The target is a bacterial cytidine deaminase, an enzyme that converts cytidine to uridine: MDIKKDNAMYMEIALLTSKRSYAKRLKVGCVIVKNHSIISFGWNGMPTGYDNCCEDEVDGKLITKPEVQHAELNAIAKLAQNGYSSEGAKIFITHSPCLHCSLLIQKCGIKEVYYHTTYRSSDGLEFLKKSGIKVEQL
The starting binder is a nanobody, a single antibody domain: QVQLQESGGGLVQAGGSLRLSCAASGNSFSLILMGWYRQAPGKEREFVAAIFDDGSAYYADSVKGRFTISRDNAKNTVYLQMNSLKPEDTAVYYCASLIRLYWGQGTQVTVSS

The two are predicted to dock like this:
Amino acid sequence: MDIKKDNAMYMEIALLTSKRSYAKRLKVGCVIVKNHSIISFGWNGMPTGYDNCCEDEVDGKLITKPEVQHAELNAIAKLAQNGYSSEGAKIFITHSPCLHCSLLIQKCGIKEVYYHTTYRSSDGLEFLKKSGIKVEQL
Amino acid sequence: QVQLQESGGGLVQAGGSLRLSCAASGNSFSLILMGWYRQAPGKEREFVAAIFDDGSAYYADSVKGRFTISRDNAKNTVYLQMNSLKPEDTAVYYCASLIRLYWGQGTQVTVSS
Repeated sequence: MDIKKDNAMYMEIALLTSKRSYAKRLKVGCVIVKNHSIISFGWNGMPTGYDNCCEDEVDGKLITKPEVQHAELNAIAKLAQNGYSSEGAKIFITHSPCLHCSLLIQKCGIKEVYYHTTYRSSDGLEFLKKSGIKVEQL
Repeated sequence: QVQLQESGGGLVQAGGSLRLSCAASGNSFSLILMGWYRQAPGKEREFVAAIFDDGSAYYADSVKGRFTISRDNAKNTVYLQMNSLKPEDTAVYYCASLIRLYWGQGTQVTVSS
């Protein structure tokens, strides 16, 4: 199976996963891949046991609740529950990771980061590149 | 290990219908996200539809409104109901475990004008 076709497919799956998000402002999806298999996936949303509404309305604007978890965090934290190691893994994210999530990605031993849409600041992508992690837009 | 066996393909006239079945086996994680892909001669394999274990379904634009993906979790079977078939739908249809990126052997669907 062609590596480029596999990576495009994993991004497609991350995009499908994002559709499960209840967030109104932005739906983000993420898959983590190792040994030609998805070992975790996630989307942004409220923690388990909370109401699914991700936003408060303040002065006519939707404001993301502080408890909303990023897709990357949810996917990585699930590995801790599952007992799978992300060392050497690829991560596919529908939107470029922020700096905080990028620090987590690096610390988890992930070696390749793929994103579809650039979102907000480039600080996370810059950090990942400086860390020797492969970064590619799909 | 995932095993996938497609059935239900065949020859049908344009405007007709077919229902594809995929008998699946594997652990529950491997079967969380199931899909149908298709490949016409000389073309790249393309996405058709996907379904999560909770029944949430998603479709390629080219088949939306005509095709319905469904699953029976008790039987570990995934279905693709294909209505209003067009000659452009002619392809080998593959059932997939998207978690494992694993495909069955495929079933031929041929739509004649």

Residues are numbered sequentially along each chain as shown. The nanobody sits on a surface built from two kinds of structure. Target helices supply D6, M9, Y10, I13, L16, T17, K19 and R20, while a neighboring strand supplies S37, I38, I39, S40 and F41, with H36 in the loop just before it. The site is therefore largely greasy, with a positively charged edge at K19 and R20.

In the starting complex, all three binder loops take part. From CDR1, F29 and I32 reach the strand. From CDR2, F52 lies against target R20, D54 forms a salt bridge with the same arginine, and Y58 touches target L16 and K19. From CDR3, L98 meets target I13, I99 pairs backbone to backbone with target I38, R100 hydrogen-bonds to target S37, and L101 nestles among target D6, M9 and Y10. Framework residues Y37, F47 and W103 add contacts with the helices, and E44 forms a salt bridge with target K5.

Both the structures and the effects on binding described here are model predictions, and experiments might show something different.

The first mutant, L31R/Y58I, pairs a CDR1 mutation with one in CDR2. It is predicted to be strongly deleterious, so the starting design remains the current lead. Residue 31 has no steady target contact before or after. At 58, isoleucine keeps target L16 but exchanges K19 for E12, and the whole binder shifts, costing L98 its contact with target I13. The pair alone cannot show which mutation is responsible.

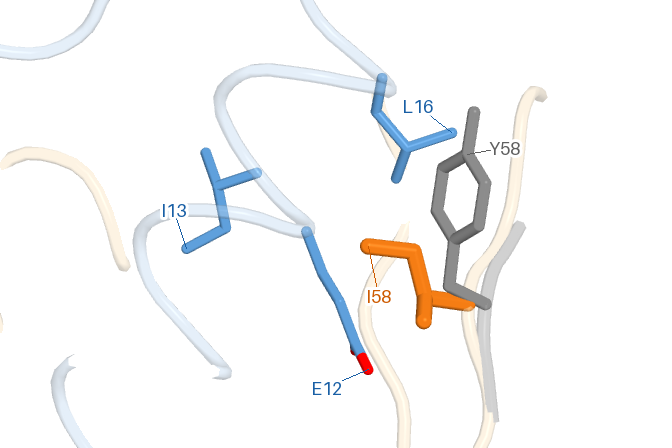
Y58I with the old side chain in gray, the new one in orange and target residues E12, I13 and L16 in blue, the old binder being laid onto the new pose. The close-ups each come from a single predicted structure, whose polar contacts are dashed; only those that persist from model to model count as bonds in the text.

R100S shortens a charged CDR3 side chain to a small polar one. The mutant is predicted to be neutral and is not carried forward. R100 hydrogen-bonds to target S37, and S100 makes no steady contact. Since losing that bond changes so little, it probably contributes little in this design.

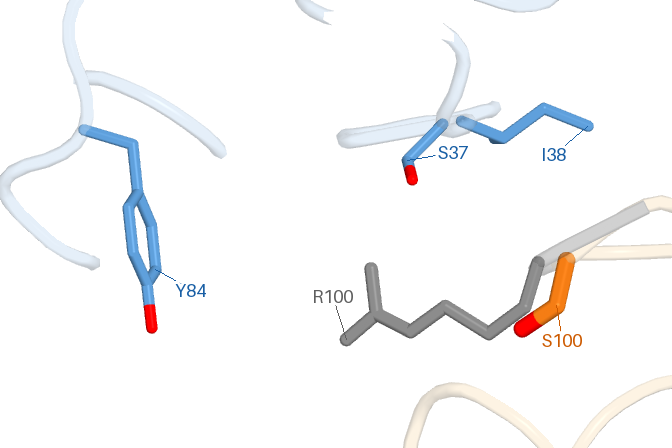
R100S in CDR3, with target residues S37, I38 and Y84.

Y58W returns to CDR2 and replaces tyrosine with a larger aromatic residue. This is predicted to be deleterious, and the current lead stands. Y58 touches both target L16 and K19, whereas W58 keeps only K19. F52 gains target T17, but this does not make up the difference. Tryptophan's bulk may suit this position poorly.

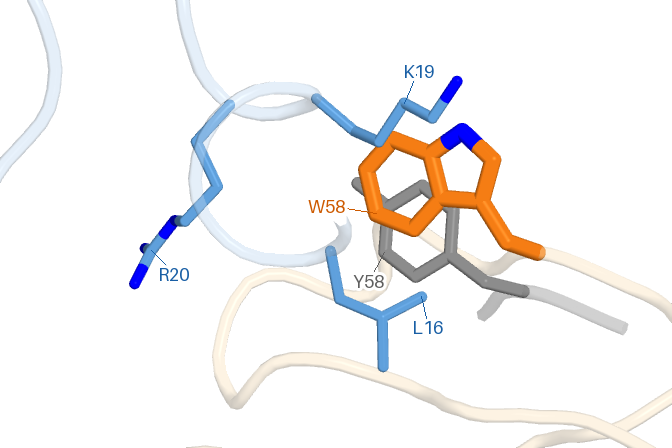
Y58W in CDR2, with target residues L16, K19 and R20.

L98D puts a negative charge in CDR3 where a greasy side chain had been. The mutant is predicted to be strongly deleterious and is dropped. L98 packs against target I13, and the model finds no reliable placement for D98. The likely reason is that a charged group is a poor partner for an isoleucine.

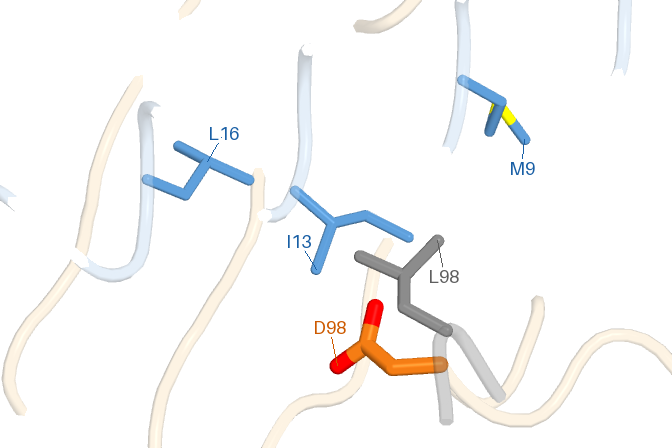
L98D laid onto the earlier design's pose, with target residues M9, I13 and L16.

D54K reverses the charge of a CDR2 side chain. It is predicted to be deleterious, leaving the current lead unchanged. D54 forms a salt bridge with target R20, while K54 makes only glancing contact with it. Two positive side chains would be expected to repel each other here.

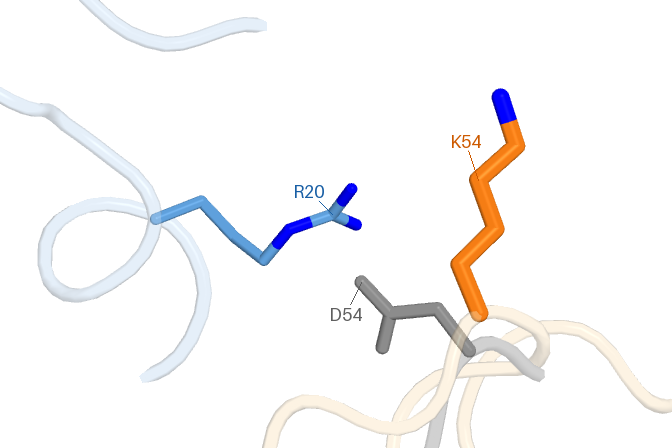
D54K in CDR2, with target residue R20.

L33I swaps one greasy CDR1 residue for another of the same size but different branching. The mutant is predicted to be beneficial and becomes the current lead. Yet both leucine and isoleucine touch target I13 only lightly, so the contacts do not explain the gain.

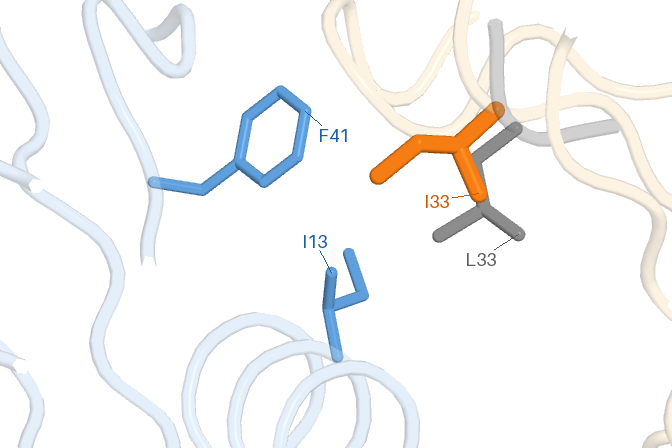
L33I in CDR1, with target residues I13 and F41.

Y58I is now tried alone, on the lead that carries I33. It is predicted to be strongly deleterious and is rejected. Y58 touches target L16, K19 and R20; I58 turns instead to E12 and I13, and the binder shifts again. F29 loses target I39, and F47 trades L16 for M9. In this background, the mutation is harmful without any help from L31R. Isoleucine offers no polar group to the charged edge, which may be why it settles elsewhere.

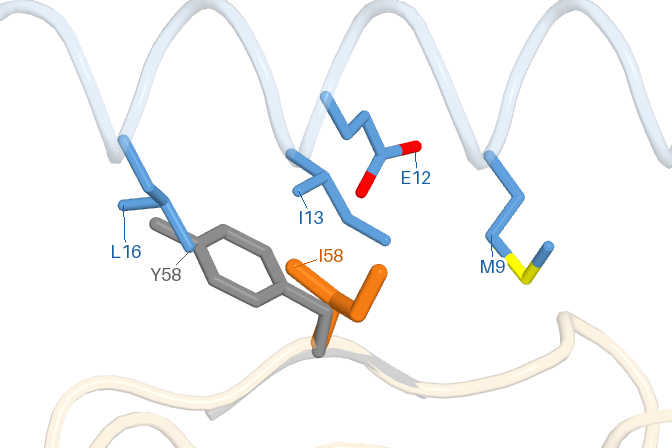
Y58I with the old binder laid onto the new pose, and target residues M9, E12, I13 and L16.

A50Q/L101Y changes CDR2 and CDR3 together, enlarging a small residue and replacing a leucine with tyrosine. The double mutant is predicted to be strongly deleterious, so the I33 design stays in place. A50 lightly touches target L16, and L101 packs among D6, M9 and Y10. Neither replacement is placed reliably. Added size and polarity may fit these snug spots badly, but the two effects cannot be separated.

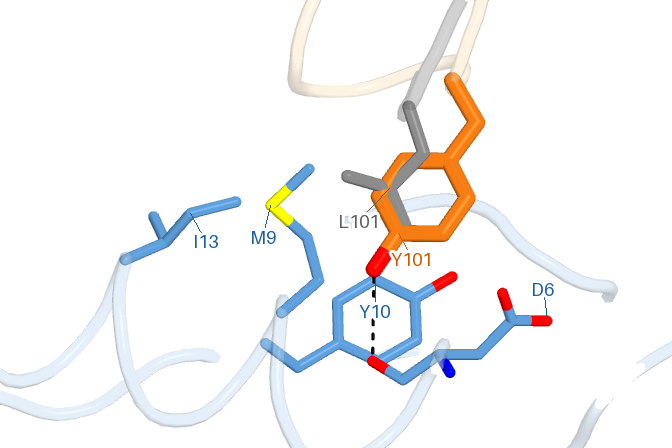
L101Y in CDR3, with target residues D6, M9, Y10 and I13.

S56G removes a small polar side chain from CDR2. It is predicted to be beneficial and is carried forward. Residue 56 itself only grazes target R20 before and after. Around it, A50 and F52 both gain target L16, and F52 also gains T17, while F47 gives up L16. The improvement may come from this closer approach of CDR2, since glycine adds no contact of its own.

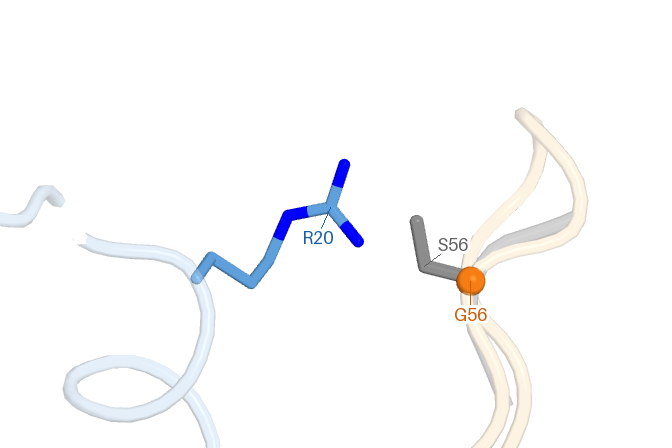
S56G in CDR2, with target residue R20.

I99T makes a greasy CDR3 residue more polar. The mutant is predicted to be deleterious, and the G56 design remains the lead. I99 packs against target I38 and F41 while its backbone bonds to S37 and I38. T99 keeps both backbone bonds but loses the side-chain packing. That loss is the probable cause, even though F29 gains I38 and R100 gains a hydrogen bond to S37.

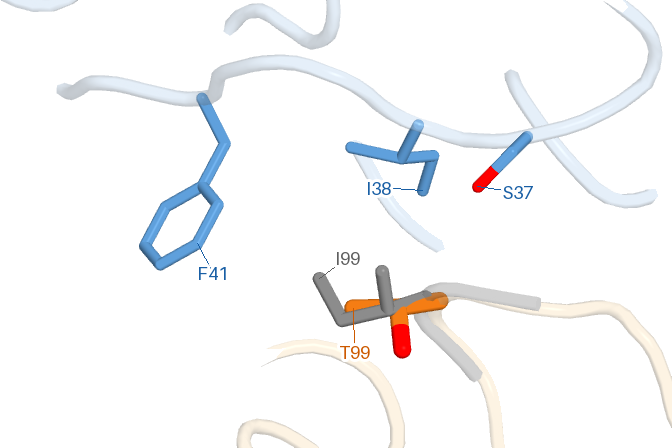
I99T in CDR3, with target residues S37, I38 and F41.

F52D replaces an aromatic CDR2 side chain with a short, negatively charged one. This is predicted to be strongly deleterious and goes no further. F52 spans target L16, T17 and R20; D52 has no reliable placement. A charge that might suit R20 would still be a poor substitute for the ring's broad greasy surface.

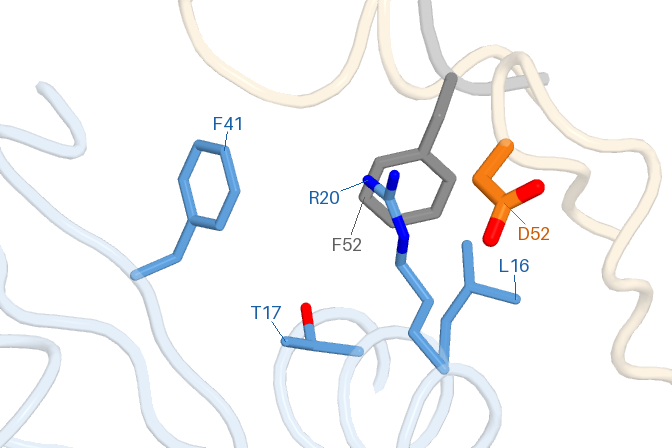
F52D in CDR2, with target residues L16, T17, R20 and F41.

G56W/R100K places a large aromatic residue in CDR2 and exchanges one positive side chain for another in CDR3. The double mutant is predicted to be beneficial and becomes the current lead. W56 now packs against target K19 and R20, where G56 had only grazed R20. K100 packs against S37 and hydrogen-bonds to it, where R100 had touched H36 and S37 lightly. F52 gains F41, though F29 loses it, Y58 lets go of R20, and I99 loses its backbone bond to S37. Both mutations add contacts, and their shares of the gain are unknown.

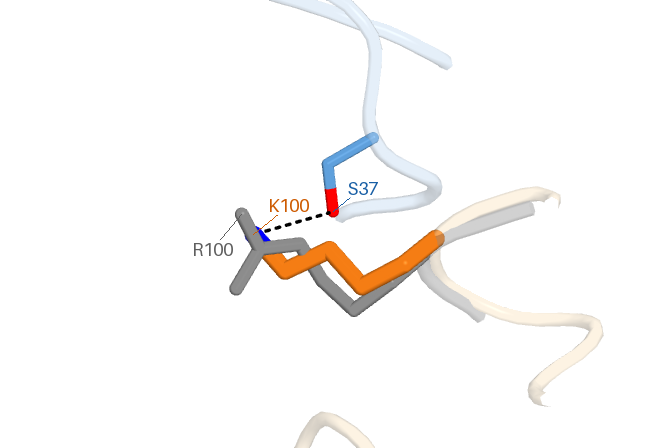
R100K in CDR3, with target residue S37.

D54T/Y58L alters two CDR2 positions, removing a charge from one and an aromatic ring from the other. It is predicted to be strongly deleterious, and the lead is kept. The starting contacts are D54's salt bridge with target R20 and Y58's packing on L16 and K19. Neither new side chain is placed reliably. Both mutations weaken the polar match to the charged edge, but the pair does not reveal which matters more.

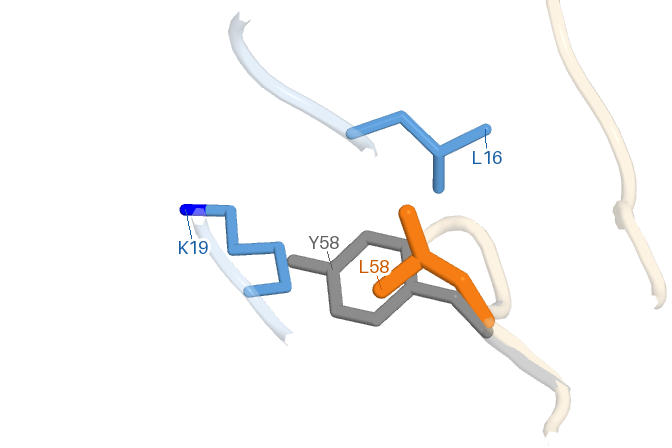
Y58L laid onto the earlier design's pose, with target residues L16 and K19.

F52L keeps position 52 greasy but gives up its ring. The mutant is nevertheless predicted to be strongly deleterious and is set aside. F52 touches target L16, R20 and F41, while L52 retains only R20. Nearby, I99 loses F41 and K100 loses its hydrogen bond to S37. Leucine probably covers too little surface to replace phenylalanine.

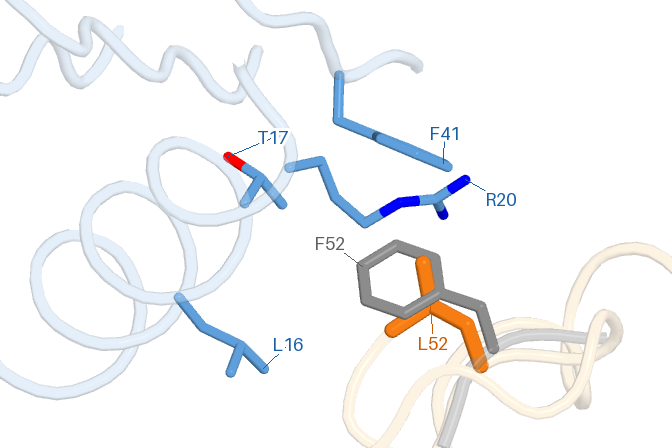
F52L in CDR2, with target residues L16, T17, R20 and F41.

Y58E trades an aromatic residue for a negatively charged one. It is predicted to be neutral, so Y58 is retained. E58 still packs against target L16 and K19 and adds a salt bridge with K19. That attraction may offset the loss of the ring.

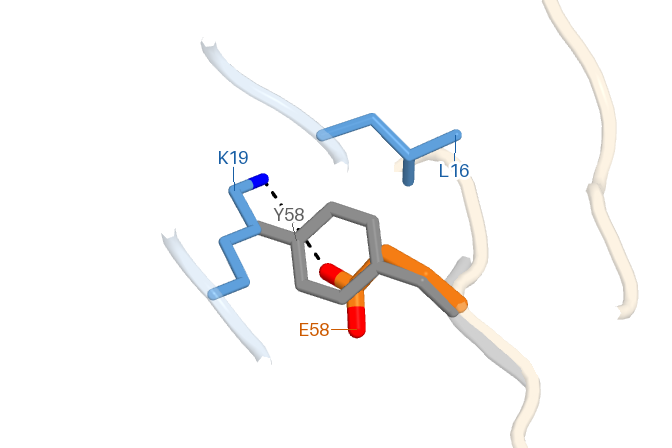
Y58E in CDR2, with target residues L16 and K19.

D54S substitutes a small, uncharged polar residue in CDR2. This too is predicted to be neutral, and D54 stays. The salt bridge with target R20 gives way to a hydrogen bond from S54 to the same residue. Keeping a polar link may be enough here.

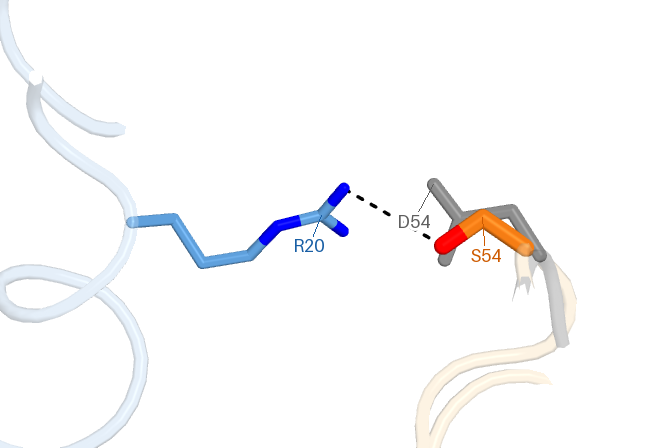
D54S in CDR2, with target residue R20.

The overall best design is the lead formed by G56W/R100K, which also carries L33I. It differs from the start by L33I, S56W and R100K, and is predicted to be strongly beneficial relative to it: QVQLQESGGGLVQAGGSLRLSCAASGNSFSLIIMGWYRQAPGKEREFVAAIFDDGWAYYADSVKGRFTISRDNAKNTVYLQMNSLKPEDTAVYYCASLIKLYWGQGTQVTVSS

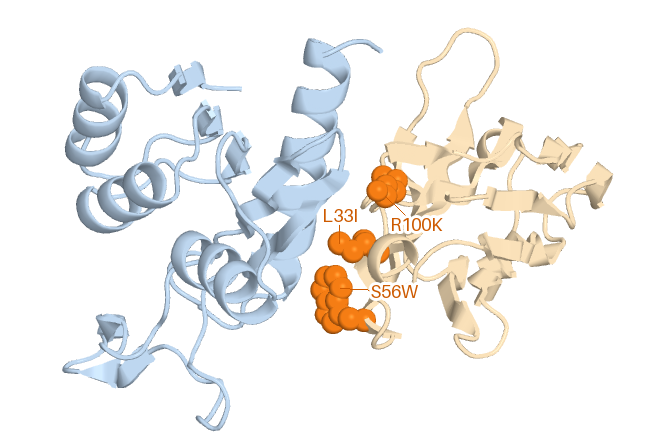
The whole final complex, with the target in pale blue, the binder in pale orange and the side chains that differ from the start as orange spheres.

What does this target want from a binder? The predictions favor a greasy core with polar groups at its charged edge. Position 52 carries much of the interface and needs phenylalanine: both leucine and aspartate are predicted to be strongly deleterious. Position 98 should stay greasy to meet target I13, and a negative charge there is to be avoided. Position 99 benefits from a greasy side chain against I38 and F41, because backbone bonds alone do not preserve the predicted binding. Leucine at 101 fits well among D6, M9 and Y10, though the case against tyrosine is clouded by A50Q.

Toward K19 and R20, position 58 favors a side chain that reaches both L16 and K19 and has a polar end. Tyrosine and glutamate serve about equally, tryptophan less well, and isoleucine badly; leucine was seen only alongside D54T. Position 54 should offer R20 a negative or small polar partner, aspartate or serine, and not a lysine. At 56, glycine improves on serine, and tryptophan is promising across K19 and R20, but it was tested only together with R100K. Position 100 is tolerant, with serine about as good as arginine in the starting design, and lysine's own value is unresolved. Isoleucine at 33 is favored for reasons the contacts leave open.